# Refining an antibody Fv against a DUF448 protein

The starting design was an antibody Fv modelled against a DUF448 domain-containing protein from Actinomycetes.

Starting design: VH: EVQLVESGGGLVQPGGSLRLSCAASGFDISDFYMHWVRQAPGKGLEWIGEIFPENGDTNVHEKFKDRFTISVDKAKNSAYLQMNSLRAEDTAVYYCTRFTFGPYSNKHRPVWGQGTLVTVSS VL: DIQLTQSPSSLSASVGDRVTITCRASESVSDGSLTFLQWYQQKPGKAPKLLIYAASNLQSGVPSRFSGSGSGTDFTLTISSLQPEDFATYYCQQGLIDITFGQGTKLEIK

Target: MTPQRTCIGCRGRDDQDRLLRLVRRGDLAVDGTRPRLPGRGAYVHAGCLELAIRRRAVRRAFGAAVDLDPAAHWPAA

Folding the sequences together gives this model.
Amino acid sequence: MTPQRTCIGCRGRDDQDRLLRLVRRGDLAVDGTRPRLPGRGAYVHAGCLELAIRRRAVRRAFGAAVDLDPAAHWPAA
Amino acid sequence: EVQLVESGGGLVQPGGSLRLSCAASGFDISDFYMHWVRQAPGKGLEWIGEIFPENGDTNVHEKFKDRFTISVDKAKNSAYLQMNSLRAEDTAVYYCTRFTFGPYSNKHRPVWGQGTLVTVSS
Amino acid sequence: DIQLTQSPSSLSASVGDRVTITCRASESVSDGSLTFLQWYQQKPGKAPKLLIYAASNLQSGVPSRFSGSGSGTDFTLTISSLQPEDFATYYCQQGLIDITFGQGTKLEIK
Repeated sequence: MTPQRTCIGCRGRDDQDRLLRLVRRGDLAVDGTRPRLPGRGAYVHAGCLELAIRRRAVRRAFGAAVDLDPAAHWPAA
Repeated sequence: EVQLVESGGGLVQPGGSLRLSCAASGFDISDFYMHWVRQAPGKGLEWIGEIFPENGDTNVHEKFKDRFTISVDKAKNSAYLQMNSLRAEDTAVYYCTRFTFGPYSNKHRPVWGQGTLVTVSS
Repeated sequence: DIQLTQSPSSLSASVGDRVTITCRASESVSDGSLTFLQWYQQKPGKAPKLLIYAASNLQSGVPSRFSGSGSGTDFTLTISSLQPEDFATYYCQQGLIDITFGQGTKLEIK
């Protein structure tokens, strides 16, 4: 019974196992999926990361100054 | 069963205010983006905005931003549309909806309420 | 905003006809392999009903005479053999960034 979460990129609902979990660390949103990092999470398909940025959904989830960690190796779609 | 019921519509004078309610049953509104869409008599559909209650993400179309506010009460499993400074062109049926989009939307069907009529007339 | 323009705005057709409605977006409604274009049917006094999601996927419970195609900016809805219950107004809708609807296509009995 995999929990369902909503992707902030496409607004679609999917199994949590199919989504990245973003968490805030300072002014960055980092990958908190594996290992699961503590904090308030926002969920996104790997293929929807760019869309979530275009929608400003990362900033709306975590704060206007928060962007994806540019140094991270984000999974490809 | 999964259902949305809008209420709070009615007759209001120009410059007035109304708050529309959208009561959800059969699902937890915190789990979904909830949307407001309106349709003027004999006209097409117009998106007003959305809210994702889980994180409080609210996005109201620029056209309505200064006059309309979307909110949620998780305890009542309800969404709201606060409309201020109403004008005659705001006369419409107002729907709340649970949309899903893209290739993942087949997991949860879209849900629309029956609509509630707002008439703005002097 | 991404503007959606439907063609035609209205048409008359007979039962059994093949009907094609087009929707043109002012910019792409696709992101990678994902397409954010839906088709809805609306009858008077009723809320819209989803027919097609992601350009070409038939929603559960919708008759197979309905089909969708297209990508990027150009999309079509086809009804292969028109039935009496298909006389309605049809809307395309995109949800890539914000949500917009086409102006609608009213399909009337000839």

The Fv sat on an arginine-rich surface. Heavy Asp31 formed a salt bridge with target Arg13, heavy Glu50 with target Arg11 and Arg55, heavy Asp57 with target Arg60, and light Asp31 with target Arg54. Heavy Tyr33 and Phe52 rested against target Thr6, while heavy Tyr104 and light Phe36 covered target Cys10.

All structures and binding outcomes here were computed, and none was tested in an experiment. Numbering runs sequentially along each chain. Antibody residues are labelled heavy or light, and unlabelled residues belong to the target. Each design was built on the best one so far, called the template.

## 1. Light D31Y

With light D31Y, the binder was predicted to hold the target far less firmly. Light Asp31, in CDR-L1, had paired with Arg54 while lying near the like-charged target Glu50. Tyrosine lay against target Glu50 and Leu51 but could not form the salt bridge, and contacts around Arg11 and Arg55 rearranged. The new packing apparently did not repay that disruption.

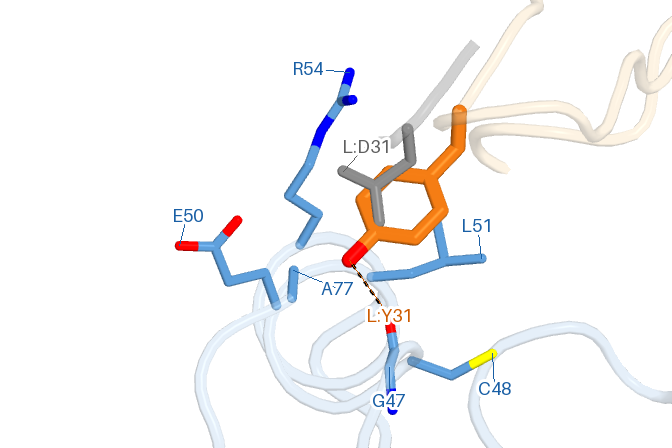
Light D31Y is shown with the old side chain in gray, the new one in orange, and target Glu50, Leu51 and Arg54 in blue. These views use one predicted model apiece and draw its polar contacts as dashes; the discussion ignores those that don't recur across predictions.

## 2. Heavy Y33W and D57T

The predicted effect of heavy Y33W and D57T on binding was strongly negative. Heavy Tyr33 in CDR-H1 had touched Thr6 and Arg11, and heavy Asp57 in CDR-H2 had paired with Arg60. The variant could not be placed reliably on the target, so crowding by tryptophan and loss of the charge were only possible explanations.

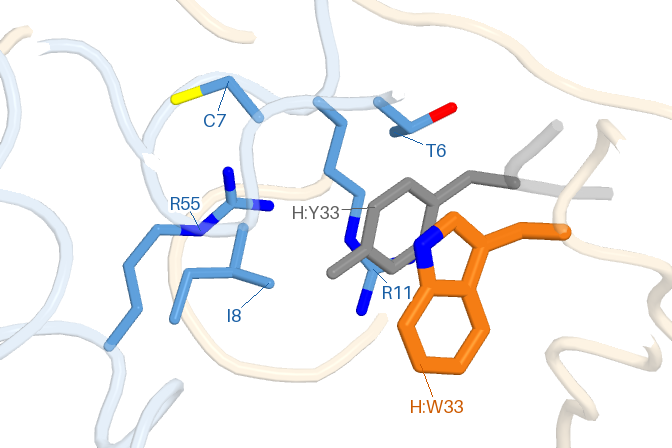
Heavy Y33W is shown with target Thr6, Ile8, Arg11 and Arg55.

## 3. Heavy Y104F and light D31S

The variant with heavy Y104F and light D31S was modelled as a much weaker binder than the template. Without its hydroxyl, the CDR-H3 ring left Cys10 and His45 for Asp14. Light Ser31 only grazed Leu51 and offered no charge to Arg54. Either change could have caused the decline.

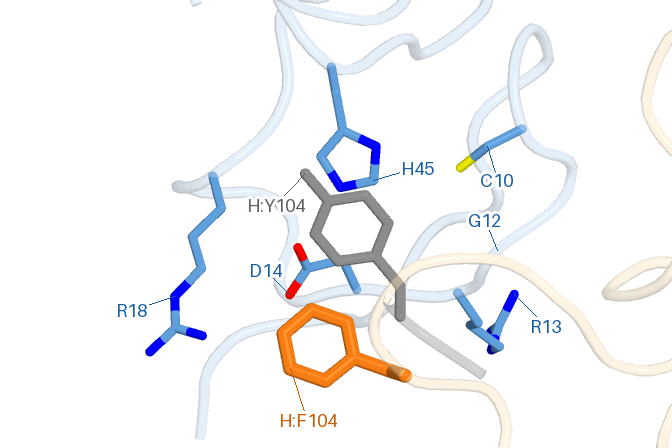
Heavy Y104F is shown with target Cys10, Asp14 and His45.

## 4. Light D98N

With light D98N, the binder was expected to grip less firmly. Light Asp98 in CDR-L3 had only brushed Arg11, and asparagine made no lasting contact. Heavy Glu50 switched from Arg55 to Arg60, light Gly95 switched from Arg11 to Arg55, and light Leu96 left Leu51. The acid may have helped organize this positively charged region from its edge.

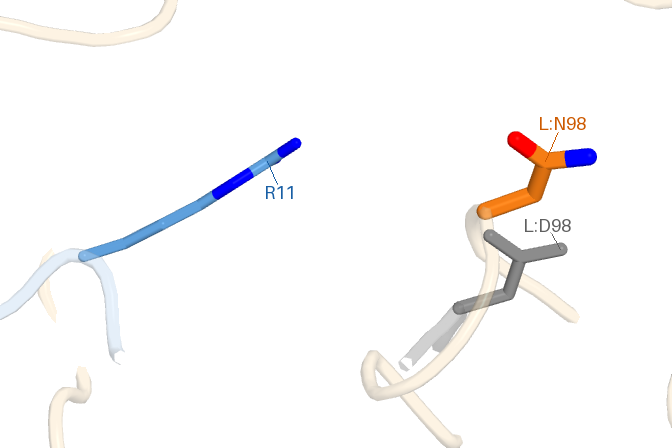
Light D98N is shown with target Arg11.

## 5. Heavy E54K and N55S

The computed effect of heavy E54K and N55S was neutral. In CDR-H2, lysine put a positive charge near Arg5, while serine kept the asparagine's contact with Ala61. Heavy Asp31 gained a hydrogen bond to the Thr6 backbone but lost its packing against Arg13. Neither change was kept.

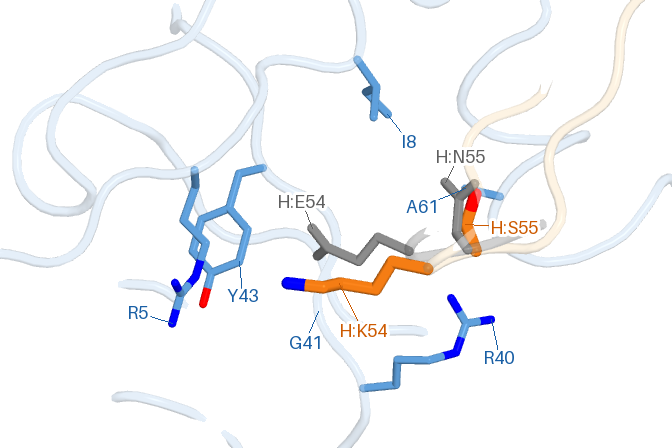
Heavy E54K and N55S are shown with target Arg5, Arg40, Gly41 and Ala61.

## 6. Heavy H108D

The heavy H108D variant was predicted to be a stronger binder than the template. Histidine in CDR-H3 had simply leaned against Arg13, whereas aspartate formed a salt bridge with it. Matching the arginine's charge probably explained the gain, even though heavy Asp31 stopped packing against the same residue. This design became the template.

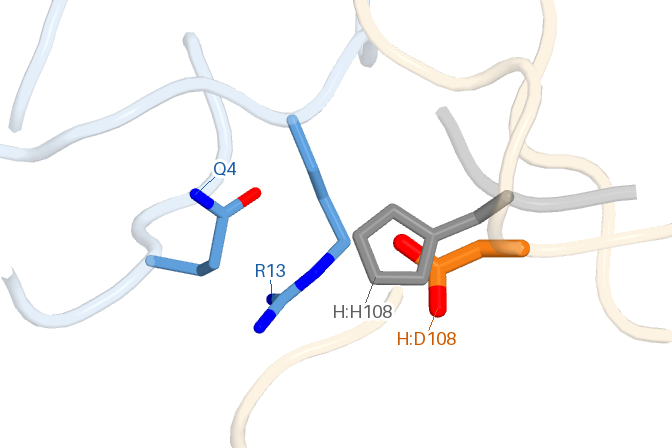
Heavy H108D is shown with target Gln4 and Arg13.

## 7. Heavy G102N and light D31H

With heavy G102N and light D31H, the modelled binder held the target less firmly. Heavy Asn102 reached Cys10, where glycine had made no stable contact. Light His31 traded the Arg54 salt bridge for packing against target Glu50 and Leu51. That exchange echoed design 1, although this pair did not isolate it.

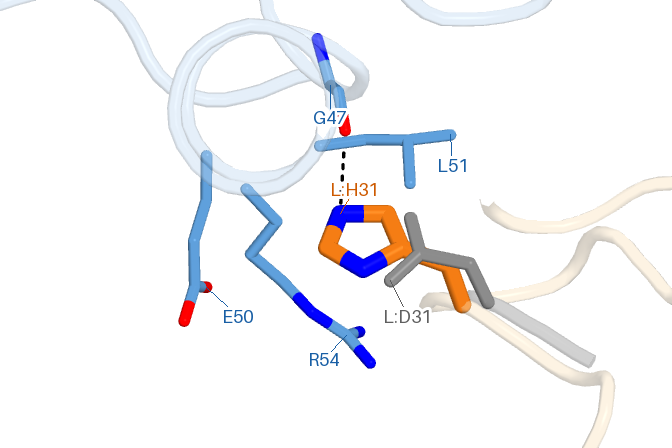
Light D31H is shown with target Glu50, Leu51 and Arg54.

## 8. Heavy Y104E and light D98Q

Heavy Y104E and light D98Q had a strongly negative effect on predicted binding. One removed the ring that had covered Cys10 and His45, and the other removed the acid near Arg11. Both losses may have mattered, but no dependable model of the complex emerged to show how.

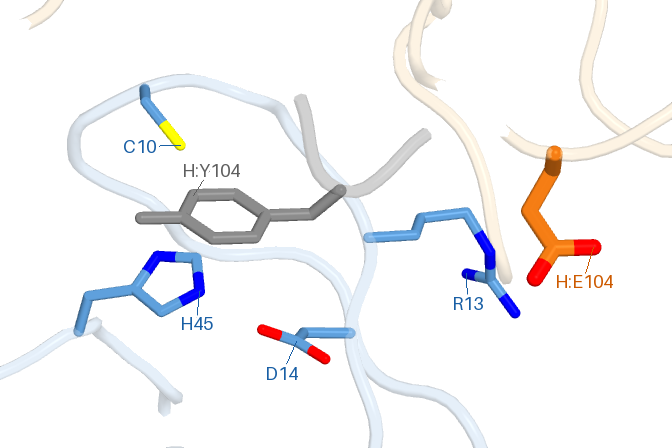
Heavy Y104E, laid onto the earlier design's pose, is shown with target Cys10, Asp14 and His45.

## 9. Light D31W

The light D31W variant was computed to be a weaker binder than the template. Tryptophan spread across target Glu50, Leu51 and Arg54, but the salt bridge disappeared and light Ile97 lost its packing against Arg55. As with tyrosine, a broad ring seemed a poor substitute for the acid.

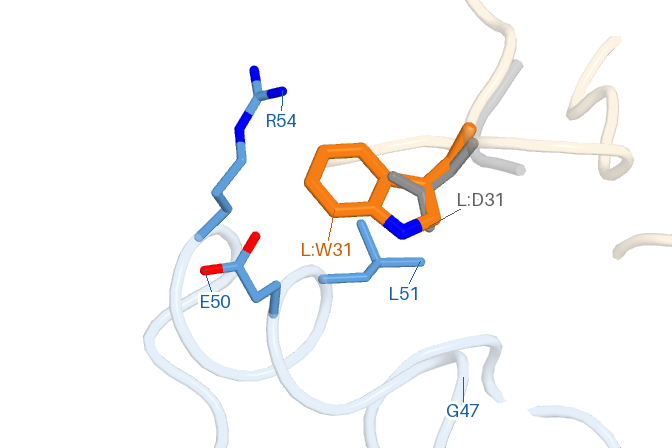
Light D31W is shown with target Glu50, Leu51 and Arg54.

## 10. Heavy F32W and light I97L

With heavy F32W and light I97L, the binder was predicted to hold on just as firmly. Heavy Trp32 lay against Arg13 as phenylalanine had. Light Leu97 preserved both the backbone hydrogen bond to Arg11 and the packing against Arg54 and Arg55. Similar side chains apparently did the same jobs, and the template stayed.

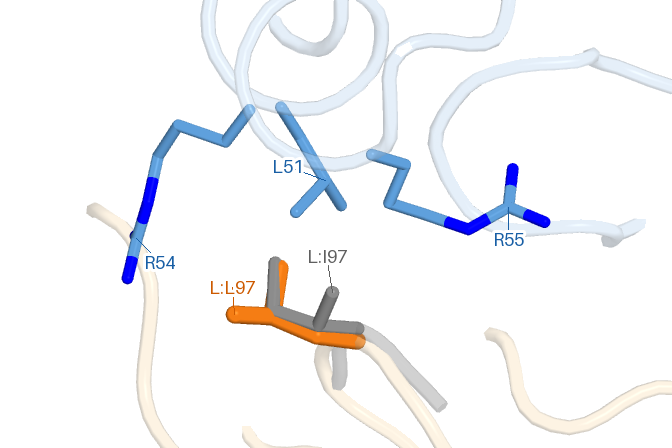
Light I97L is shown with target Leu51, Arg54 and Arg55.

## 11. Heavy T58L

The modelled effect of heavy T58L was neutral. Threonine and leucine both merely skimmed Arg60, so this CDR-H2 side chain probably contributed little to the interface.

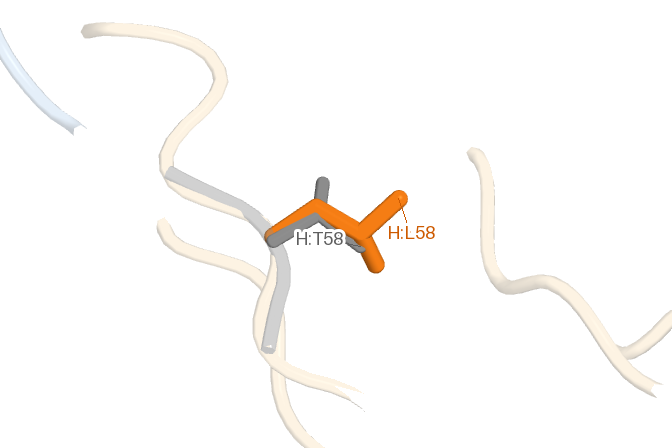
Heavy T58L is shown with no target residue near enough to draw.

## 12. Heavy F52L and N55S

The variant with heavy F52L and N55S was predicted to bind more strongly than the template. Heavy Leu52 kept the Thr6 contact with less bulk. Heavy Ser55 exchanged the old Ala61 contact for Ala42 and made a backbone hydrogen bond to Arg40. Heavy Asp57 added a salt bridge with Arg55 and packing against Ala57, and light Ile97 added a backbone hydrogen bond to Arg55. Light Asp31 lost its bridge to Arg54.

The two smaller side chains may have let CDR-H2 settle more closely, but neither was tested alone. Both were carried into the new template.

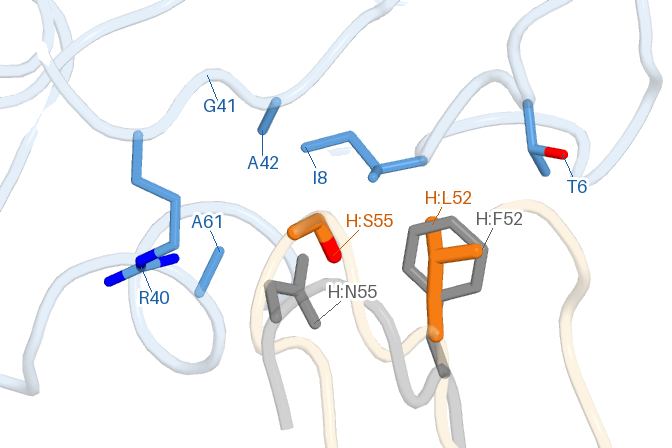
Heavy F52L and N55S are shown with target Thr6, Arg40, Ala42 and Ala61.

## 13. Heavy G102N and R109K

With heavy G102N and R109K, the binder was expected to hold the target as firmly as before. Where glycine had grazed Gly12, heavy Asn102 hydrogen-bonded to the Arg13 backbone. Heavy position 109 made no consistent contact with either side chain. Heavy Asp31 also gained contacts with Arg5, Thr6 and Arg13, so the contacts did not explain the lack of benefit.

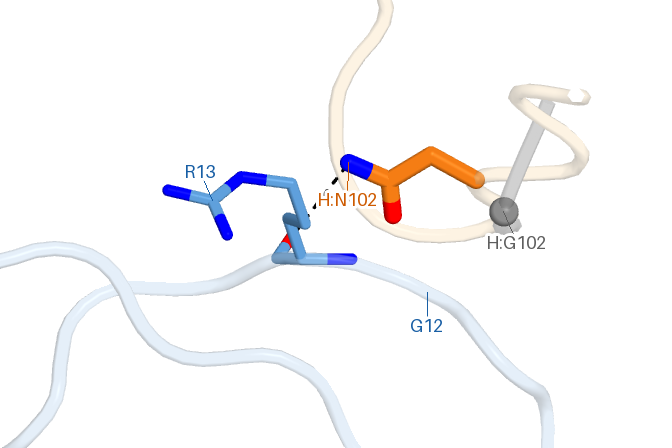
Heavy G102N is shown with target Gly12 and Arg13.

## 14. Heavy T58L and light D31H

The predicted effect of heavy T58L and light D31H was neutral. Heavy Leu58 again skimmed Arg60. Light His31 met target Glu50 and Leu51, while light Ile97 lost its hydrogen bond to Arg55. In this template light Asp31 had only brushed Leu51, so, unlike in design 7, there was no salt bridge to lose. That may explain why histidine was tolerated.

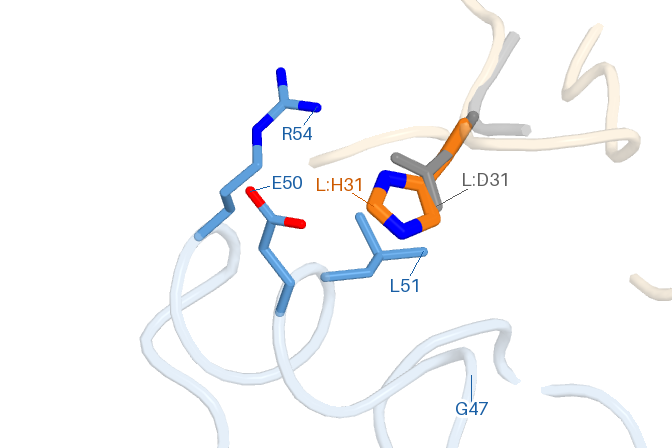
Light D31H is shown with target Gly47, Glu50, Leu51 and Arg54.

## 15. Heavy G102N

The heavy G102N variant was no different from the template in computed binding. Asparagine pressed more closely against Gly12 and bonded to the Arg13 backbone, and light Asp31 regained its Arg54 bridge. Giving up glycine's backbone freedom may have offset these additions.

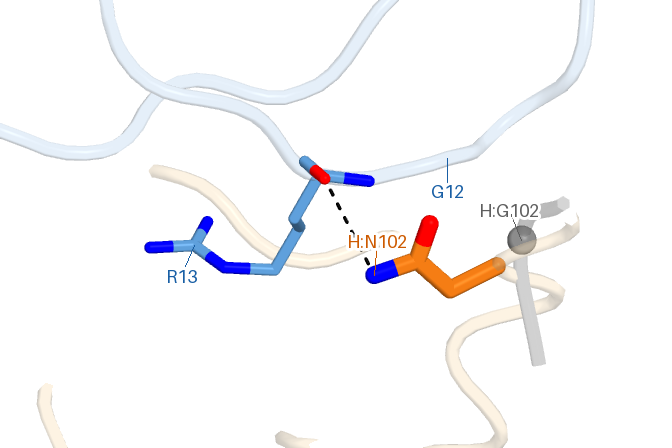
Heavy G102N is shown beside target Gly12 and Arg13.

## 16. Light G95L and I97P

With light G95L and I97P, the binder was predicted to hold the target less firmly. Both CDR-L3 positions kept their backbone hydrogen bonds to Arg11. Light Pro97 still touched Arg55 but lost the hydrogen bond to it and the packing against Arg54. Proline's rigidity or the bulk of light Leu95 could have reshaped the loop.

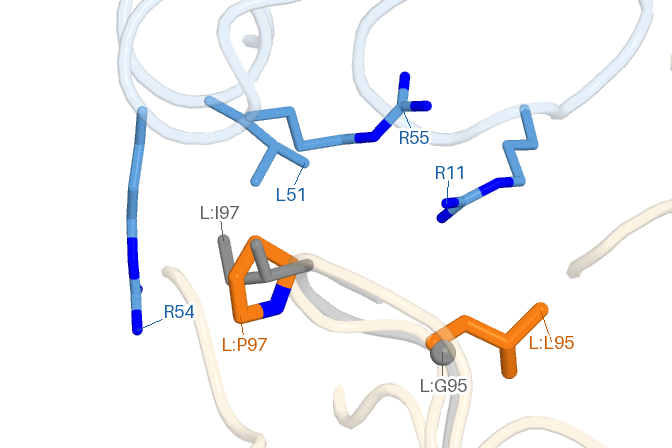
Light G95L and I97P are shown with target Arg11, Leu51, Arg54 and Arg55.

## 17. Heavy G56M and light L34M

The expected effect of heavy G56M and light L34M on binding was neutral. Both turned glancing contacts into packing, heavy Met56 with Arg40 and light Met34 with Cys48, and light Asp31 paired with Arg54 again. The cost of ordering two flexible side chains may have cancelled any gain.

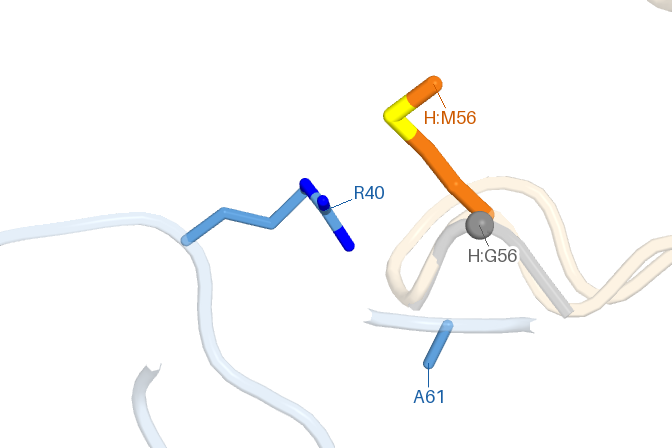
Heavy G56M is shown with target Arg40 and Ala61.

## The resulting design

Design 12 was the best overall. It carried heavy F52L, N55S and H108D with an unchanged light chain, and was predicted to bind far more strongly than the start, with a confidently modelled interface.

Final design: VH: EVQLVESGGGLVQPGGSLRLSCAASGFDISDFYMHWVRQAPGKGLEWIGEILPESGDTNVHEKFKDRFTISVDKAKNSAYLQMNSLRAEDTAVYYCTRFTFGPYSNKDRPVWGQGTLVTVSS VL: DIQLTQSPSSLSASVGDRVTITCRASESVSDGSLTFLQWYQQKPGKAPKLLIYAASNLQSGVPSRFSGSGSGTDFTLTISSLQPEDFATYYCQQGLIDITFGQGTKLEIK

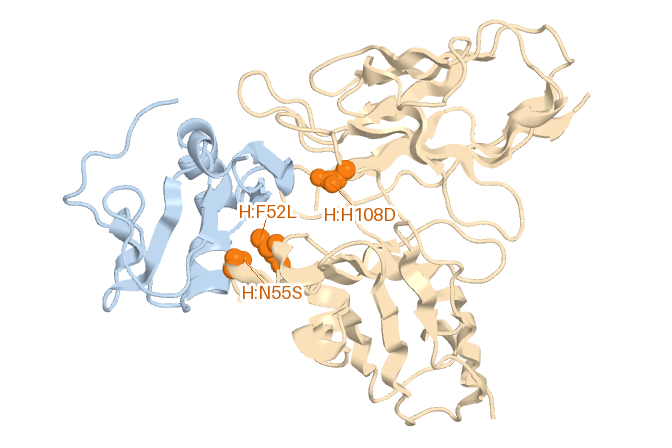
The final complex is shown with the target in pale blue, the binder in pale orange, and the side chains changed from the start as orange spheres.

## What this target wants

The predictions favored acids facing the target's arginines: heavy Glu50 for Arg11 and Arg55, heavy Asp57 for Arg55 and Arg60, and heavy Asp108 for Arg13. They also favored keeping light Asp98 near Arg11, and light Asp31 while it paired with Arg54.

Between the charges, the favored design used aromatic rings: heavy Phe32 against Arg13, heavy Tyr33 against Thr6, Ile8 and Arg11, and heavy Tyr104 and light Phe36 around Cys10. In CDR-H2, the smaller heavy Leu52 and Ser55 were favored as a pair. In CDR-L3, light Gly95 and a branched hydrophobic residue at light position 97 suited the patch of Arg11, Arg54 and Arg55.

The predictions argued against trading a salt bridge for bulk. Designs that replaced heavy Tyr33, heavy Asp57 or heavy Tyr104, or put proline into CDR-L3, also fared poorly, though each carried a second change. Extra contacts at the margins did not by themselves improve predicted binding.